Interviewer: The target is a HigA family addiction module antitoxin from Erwiniaceae, possibly just one domain of it: MNYPRKSPHPGRYIAEEMPELQLDKVTLAERLGISVDQLDSLINGCSDVTPTLAVKLAETIGSTPEMWMRLQQSYTASHS

The starting binder is an antibody Fv: VH: EVQLVESGGGLVQPGGSLRLSCAASGFDLSEYTMHWVRQAPGKGLEWVASISADGDFTSYADSVKGRFTISADTSKNTAYLQMNSLRAEDTAVYYCARYDDGYIDYWGQGTLVTVSS VL: DIQMTQSPSSLSASVGDRVTITCRASQSIFRELAWYQQKPGKAPKLLIYSASNLQSGVPSRFSGSRSGTDFTLTISSLQPEDFATYYCQQDLDDPFTFGQGTKVEIK

Co-folded model of the target and the binder:
């Protein structure tokens, strides 16, 4: 589906990377230090990437904490 | 049918100004991020500027910051690129492009800007 | 800024050949990469989005793949109409940088 006016939630990139890294939700949630329910909320765009989570996302999935925060900030600004 | 038609290109001296227009049809410009992308003769593609669908967010390549301004007039379904303080290295075909969730799905045919003494 | 390093800059190949063009991102862009085809005198045309998804109307001989930050466009059997320049672009974050382009010439 088309998102013509708004930045994607960072959770989209998490979901896209899980198959590439061969990670299931249980393993990923454990590595991020969150529950599977919290991971589901994040992937579905219902909760924010925090600075603490950005560090863990960078360590686990890739990119940098700064990029994860930029992606969250862009989402928040376009959905305000 | 989706169409993007650029206009306003031409010959201009260094230090001069031009205003490019991108008339959109077949879709509502207020629903899409729009880009300007340029291509110098014989060279590759270079992203220049973007404007968000609601007009609130703009971004620019470092090479044009402070000189170029992207804007949109949704009542005319048209995007614009105001180009000031033009330099020889700004010589290019300028394309407007519709951005759709991570990629450009429609391009105009471009308008040539030549900056020369 | 995210740099996109595209190779080769040009190639010559025969009809029927398998052609491979690569782009490498200077940092992770997830799968936010598109491939465009540009024929002389024409605007670019989208071929592949999200690294590997074929745009509607694009022949199935075109495919895209990803390994980490390395992205590949493949033409499985080169056709005369595939003479063009090919560009990758990352669409994760501004500036939305393009690769330098690969000119494909048919012998």
């Amino acid at each position: 589906m088309n998102y013509p006016r708004k930045s994607p939630h960072p959770g989209r990139y998490i979901a896209e990377e899980m198959p590439e890294l061969q990670l299931d939700k249980v393993t990923l949630a454990e590595r991020l230090g969150i529950s599977v329910d919290q991971l589901d909320s994040l992937i579905n765009g219902c909760s924010d990437v925090t600075p603490t989570l950005a560090v863990k996302l960078a360590e686990t999935i890739g990119s940098t904490p700064e990029m994860w925060m930029r992606l969250q900030q862009s989402y928040t600004a376009s959905h305000s | 049918e989706v169409q993007l038609v650029e206009s306003g290109g031409g010959l201009v001296q260094p230090g001069g100004s031009l205003r490019l227009s991108c008339a959109a049809s077949g879709f509502d410009l207020s629903e899409y991020t729009m880009h300007w992308v340029r291509q110098a003769p014989g060279k590759g593609l270079e992203w220049v500027a973007s404007i968000s669908a609601d007009g609130d967010f703009t971004s620019y390549a470092d090479s044009v910051k402070g000189r170029f301004t992207i804007s949109a007039d949704t009542s005319k379904n048209t995007a614009y690129l105001q180009m000031n303080s033009l330099r020889a290295e700004d010589t290019a075909v300028y394309y407007c492009a519709r951005y759709d969730d991570g990629y450009i799905d429609y391009w105009g045919q471009g308008t040539l800007v030549t900056v020369s003494s | 800024d995210i740099q996109m390093t595209q190779s080769p800059s040009s190639l010559s190949a025969s009809v029927g050949d398998r052609v491979t063009i690569t782009c490498r991102a200077s940092q992770s862009i997830f799968r936010e990469l598109a491939w465009y085809q540009q024929k002389p005198g024409k605007a670019p045309k989208l071929l592949i989005y999200s690294a590997s998804n074929l745009q509607s109307g694009v022949p199935s001989r075109f495919s895209g793949s990803r390994s980490g930050t390395d992205f590949t466009l493949t033409i499985s059997s080169l056709q005369p109409e595939d003479f063009a320049t090919y560009y990758c672009q990352q669409d994760l974050d501004d500036p939305f940088t393009f690769g330098q382009g690969t000119k494909v010439e048919i012998k």

Where do they meet?

Designer: Mainly on the target's helices. I'll prefix the antibody's heavy and light chain residues with H: and L:, numbering sequentially along each chain, and leave target residues unprefixed. CDR-L1 lies against Tyr13, Glu16, Glu17, Ser63 and Trp68, and framework residue L:Arg66 pairs with Glu17. CDR-L3 meets Tyr13, Met67, Arg70 and Leu71, while the heavy chain reaches Pro4, Arg12 and Ala77. All structures and changes in binding here are computed, not measured.

Interviewer: Each mutant is compared with the template, the best design so far. What does L:F30I do in CDR-L1?

Designer: The modelled interaction gets much weaker. L:Phe30 rests against Tyr13, Glu17, Ser63 and Trp68, whereas with isoleucine no reliable pose emerges. A short, branched side chain probably cannot replace a flat ring among those aromatic neighbours.

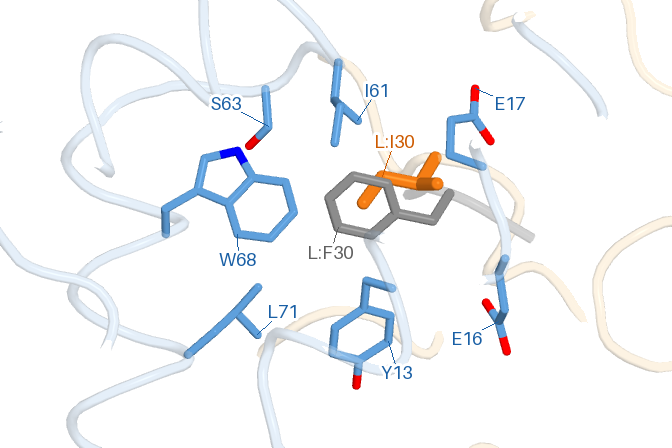
L:F30I, with the old side chain gray, the new one orange and target residues blue, including Tyr13, Glu17 and Trp68. Here and below, any dashes link polar atoms that lie close in one sampled model; the text counts only contacts that most of the models share.

Interviewer: And H:S30A, in CDR-H1?

Designer: The modelled interaction stays about the same. Neither serine nor alanine makes lasting contact with the target, so removing the hydroxyl seems to cost nothing.

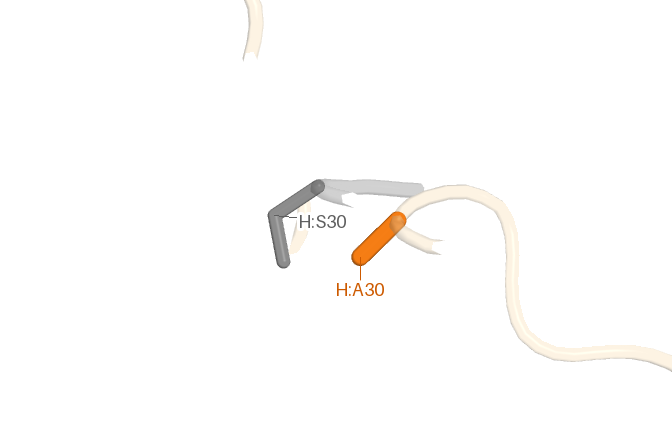
H:S30A, with no target residue near enough to draw.

Interviewer: What about L:F30W?

Designer: It makes the modelled interaction far weaker. Tryptophan touches the same residues as phenylalanine, but the pose shifts, and a new salt bridge from L:Glu32 to Arg12 does not compensate. I infer that being aromatic is not enough, and the larger ring fits poorly.

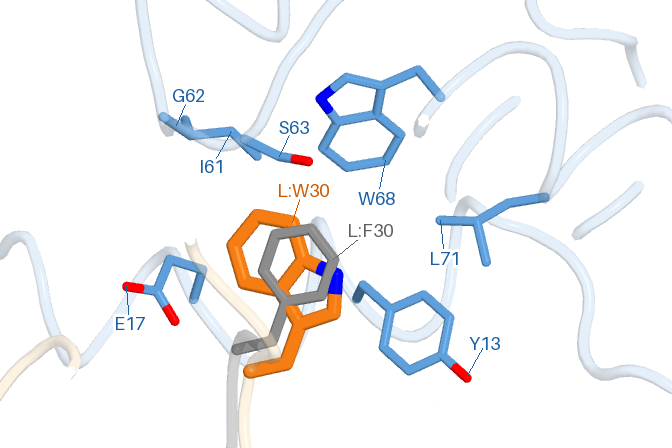
L:F30W beside Tyr13, Glu17, Ser63 and Trp68.

Interviewer: How does H:S30Q fare?

Designer: There is no real change in the modelled interaction. Glutamine is longer than serine but still finds no steady partner. The bridge between L:Glu32 and Arg12 appears here too, without evident benefit.

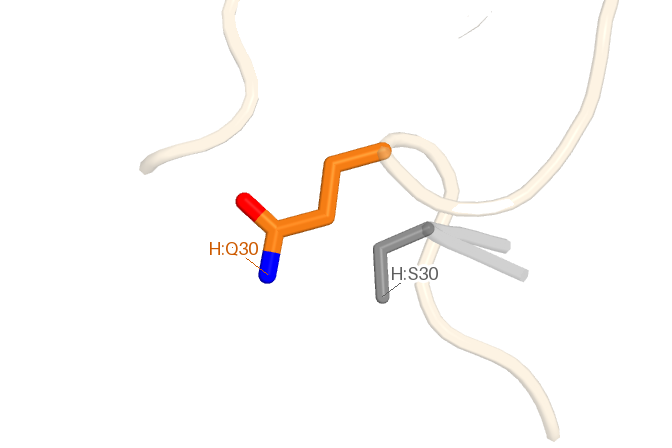
H:S30Q, with no target residue within drawing range.

Interviewer: What happens when H:Y32F and L:F30L come together?

Designer: The modelled interaction gets weaker. In CDR-H1, the ring at H:32 moves from Pro4 to Arg5. L:Leu30 keeps Tyr13, Glu17 and Trp68 but misses Ser63. As the pose shifts, L:Arg31 gains a backbone hydrogen bond with Glu17, and L:Asp94 loses its salt bridge to Arg70. The other L:30 mutants make me suspect the leucine, though neither mutation is isolated.

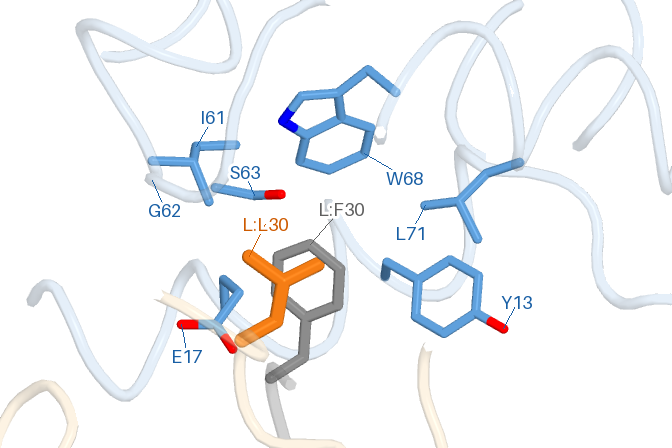
L:F30L with Tyr13, Glu17, Ser63 and Trp68 around it.

Interviewer: And H:Y99F with H:D101E, both in CDR-H3?

Designer: They leave the modelled interaction roughly where it is. H:99 has no steady contact with or without its hydroxyl, and H:Glu101 keeps the aspartate's salt bridge to Arg12. Either length of acid apparently reaches.

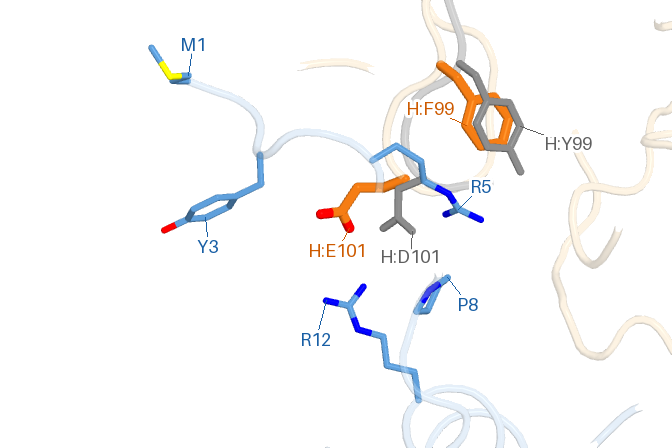
H:Y99F and H:D101E near Arg5, Pro8 and Arg12.

Interviewer: In CDR-H2, what comes of H:D54R plus H:F57V?

Designer: The modelled interaction is essentially unchanged. H:54 has no stable partner with either charge. Valine gives up the contact of H:Phe57 with Ala77, and L:Leu92 loses Leu71, which suggests that those contacts contribute little in this template.

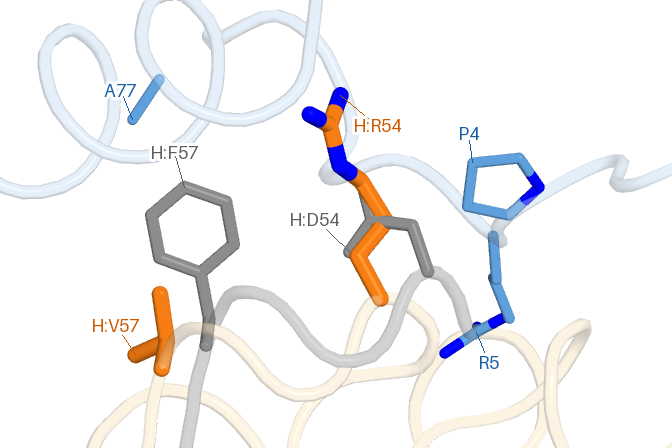
H:D54R and H:F57V, shown with Pro4, Arg5 and Ala77.

Interviewer: What does H:D101L do?

Designer: The modelled interaction holds about level. Leucine cannot form the aspartate's salt bridge to Arg12, but it settles against Pro4 and Pro8, while L:Glu32 takes up Arg12. This could be an even trade, or the original bridge may matter little.

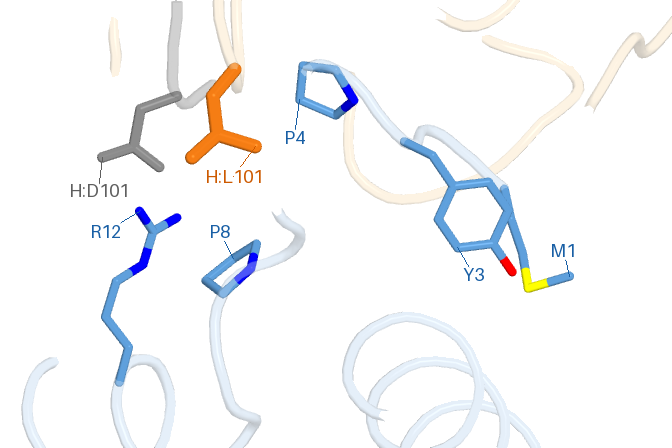
H:D101L near Pro4, Pro8 and Arg12.

Interviewer: And L:E32L, in CDR-L1?

Designer: Again the modelled interaction is about the same. L:Glu32 leans on Tyr13 with its charge close to the similarly negative Glu16. Leucine keeps the Tyr13 contact and removes that repulsion, yet gains nothing overall, so the charge here seems to be a minor influence.

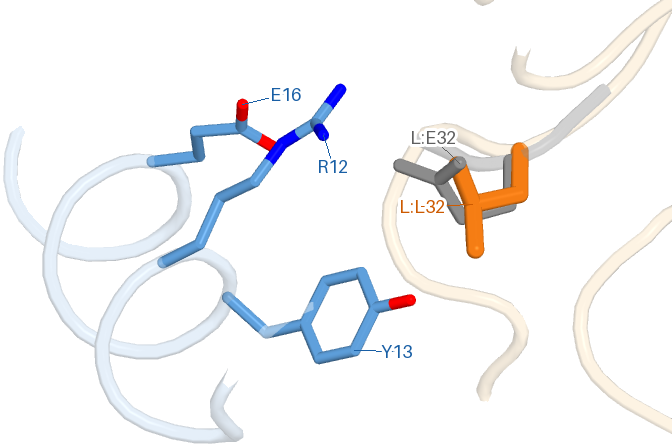
L:E32L beside Arg12, Tyr13 and Glu16.

Interviewer: How about L:D93E, in CDR-L3?

Designer: It brings no appreciable change in the modelled interaction. Glutamate retains the salt bridge to Arg70 but not the aspartate's packing against Met67 and Arg70. The pose shifts, and L:Asp94 loses its own bridge to Arg70. Meanwhile H:Ser52 meets Arg5, H:Asp54 pairs with Lys6 and H:Phe57 reaches Ser78, so gains and losses may cancel.

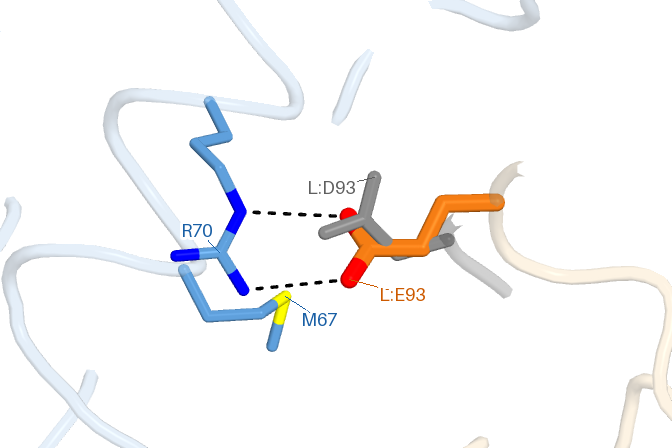
L:D93E with Met67 and Arg70.

Interviewer: What about H:D101T?

Designer: The modelled interaction is much as before. Threonine drops the Arg12 salt bridge and only grazes Pro4. With so little replacing it, that bridge looks dispensable in this template.

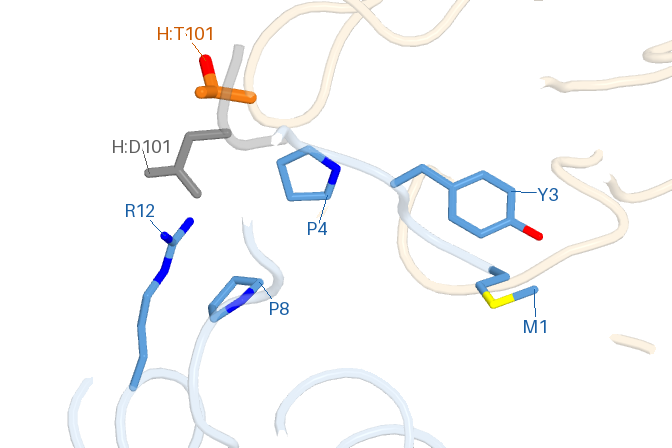
H:D101T near Pro4, Pro8 and Arg12.

Interviewer: What is the effect of H:Y32K together with L:S28R?

Designer: The modelled interaction gets stronger, and this mutant becomes the template. In CDR-L1, L:Ser28 rests on Ser63, whereas the longer, positive arginine forms a salt bridge with Glu17 and a hydrogen bond to the Ile61 backbone. H:Lys32 loses the tyrosine's contact with Pro4 and finds no replacement. The pose shifts, and L:Glu32 no longer sits close to Glu16. The arginine is the more obvious explanation, but the two mutations cannot be separated.

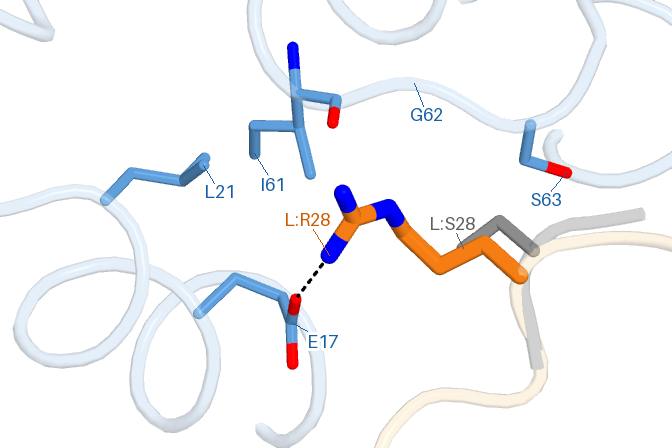
L:S28R beside Glu17, Ile61 and Ser63.

Interviewer: On that template, what do H:D56G and L:D93R do?

Designer: A much weaker modelled interaction results. In CDR-H2, H:Asp56 has no steady contact, and glycine merely brushes Asn2. L:Arg93 still lies against Met67 and Arg70, but it turns a salt bridge with Arg70 into a meeting of positive charges. H:Phe57 also loses Ala77, while L:Glu32 gains a bridge to Arg5. Repulsion is a plausible cause, although the glycine could contribute.

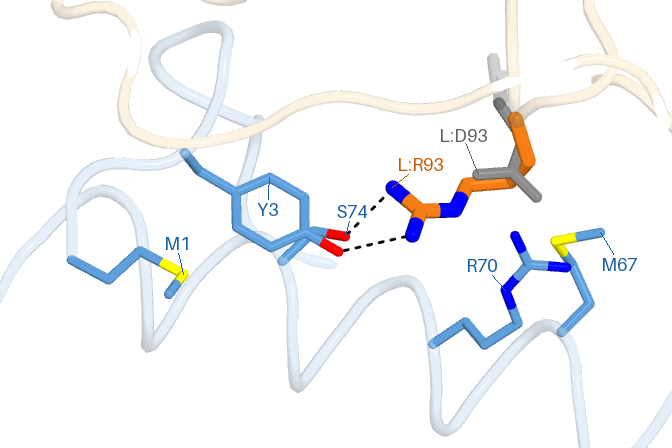
L:D93R with Met67 and Arg70 among the nearby target residues.

Interviewer: And H:S52F, in CDR-H2?

Designer: The modelled interaction hardly moves. Where serine has no steady contact, phenylalanine lies along Pro4, Arg5 and Lys6, and H:Asp101 regains its bridge to Arg12. However, L:Leu92 loses Met67, and L:Glu32 is near Glu16 again. Covering more of the target need not bring a net gain.

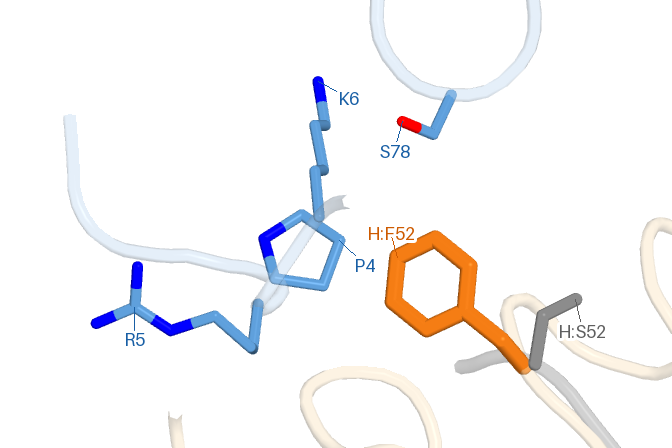
H:S52F beside Pro4, Arg5 and Lys6.

Interviewer: What does L:R28Y do?

Designer: With it the modelled interaction grows stronger, so tyrosine goes into the template, alongside H:Lys32. The arginine's salt bridge and Ile61 hydrogen bond go, but tyrosine hydrogen bonds to Glu17 and packs against Glu17, Gly62 and Ser63. Elsewhere H:Asp54 pairs with Lys6, H:Asp101 pairs with Arg12 and H:Phe57 touches Ser78, while L:Asp93 loses Met67. A ring that covers the loop while keeping a polar link to Glu17 seems to suit this spot better than a positive charge.

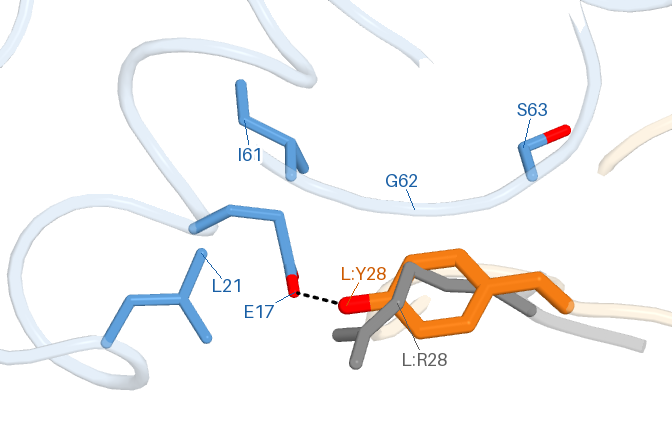
L:R28Y with Glu17, Ile61, Gly62 and Ser63.

Interviewer: How does L:F96L, in CDR-L3, compare?

Designer: The modelled interaction comes out about equal. Phenylalanine has no steady contact in this template, and leucine only skims Arg5. H:Thr33 gains a hydrogen bond to the Pro4 backbone and packs against Arg5, and H:Ser50 meets Pro4. In exchange, H:Asp54 loses Lys6, and H:Phe57 leaves Ala77 and Ser78. The heavy chain appears to swap one set of contacts for a comparable one.

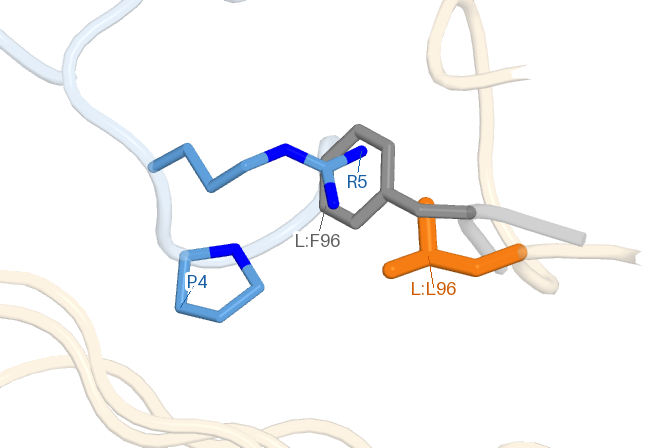
L:F96L near Pro4 and Arg5.

Interviewer: And L:R31L, in CDR-L1?

Designer: It makes the modelled interaction stronger and is carried into the template. L:Arg31 forms a salt bridge with Glu16 in the starting design, but by now it only packs against it. Leucine contacts both Glu16 and Glu20, and neighbouring L:Phe30 gains Ile61. Glutamate has a nonpolar stem beneath its charge, and leucine probably fits against those stems better than an arginine whose bridge has already gone.

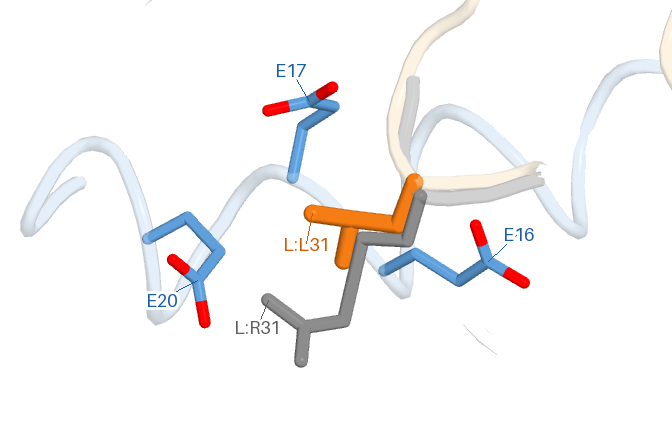
L:R31L beside Glu16, Glu17 and Glu20.

Interviewer: What happens with L:E32G?

Designer: The modelled interaction gets weaker, so glutamate stays. In this template L:Glu32 bridges to Arg12 and rests on Tyr13, despite being near Glu16. Glycine makes no steady contact. L:Asp94 also loses Pro4, while H:Ser52 gains a backbone hydrogen bond with it. Since leucine is tolerated in the starting design, I suspect the missing packing on Tyr13, or a floppier loop, matters more than the missing charge.

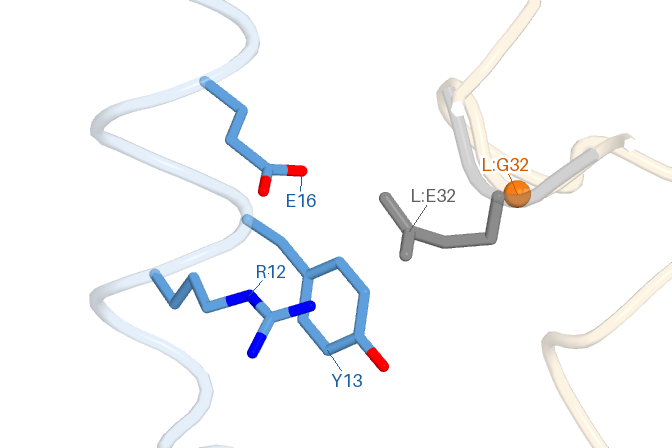
L:E32G with Arg12, Tyr13 and Glu16.

Interviewer: Which design is best overall?

Designer: The one carrying H:Y32K, L:S28Y and L:R31L. Its modelled interaction is far stronger than the starting design's, and its interface is predicted with confidence. Its sequence is: VH: EVQLVESGGGLVQPGGSLRLSCAASGFDLSEKTMHWVRQAPGKGLEWVASISADGDFTSYADSVKGRFTISADTSKNTAYLQMNSLRAEDTAVYYCARYDDGYIDYWGQGTLVTVSS VL: DIQMTQSPSSLSASVGDRVTITCRASQYIFLELAWYQQKPGKAPKLLIYSASNLQSGVPSRFSGSRSGTDFTLTISSLQPEDFATYYCQQDLDDPFTFGQGTKVEIK

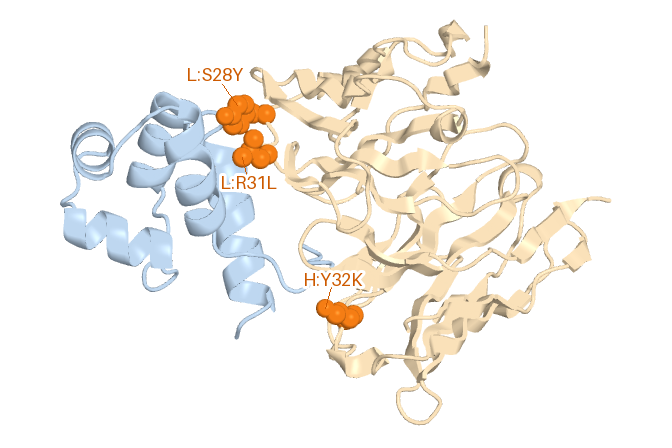
The whole final complex, with the target pale blue, the binder pale orange and side chains that differ from the start as orange spheres.

Interviewer: So what does this target want from a binder?

Designer: The predictions favor an interface built around CDR-L1. They prefer phenylalanine at L:30, where it ends up among Tyr13, Glu17, Ile61, Ser63, Trp68 and Leu71. Beside it they favor tyrosine at L:28, for Glu17 and the Gly62 to Ser63 loop, and leucine at L:31, against Glu16 and Glu20. L:32 appears to need a side chain that reaches Tyr13, whether glutamate or leucine.

Around that core, the best design keeps L:Leu92 against Tyr13, Met67 and Leu71, L:Arg66 paired with Glu17, and L:Asp94 paired with Arg70, though none is tested by mutation. An acid at L:93 also suits Arg70. The heavy chain contacts Arg12, Ala77, Ser78 and the target's N-terminal loop, but it tolerates varied side chains, and extra contacts there need not improve predicted binding.

The predictions argue against isoleucine or tryptophan at L:30 and glycine at L:32. Leucine at L:30 and a positive charge at L:93 also look unfavorable, with less certainty because each comes with another mutation.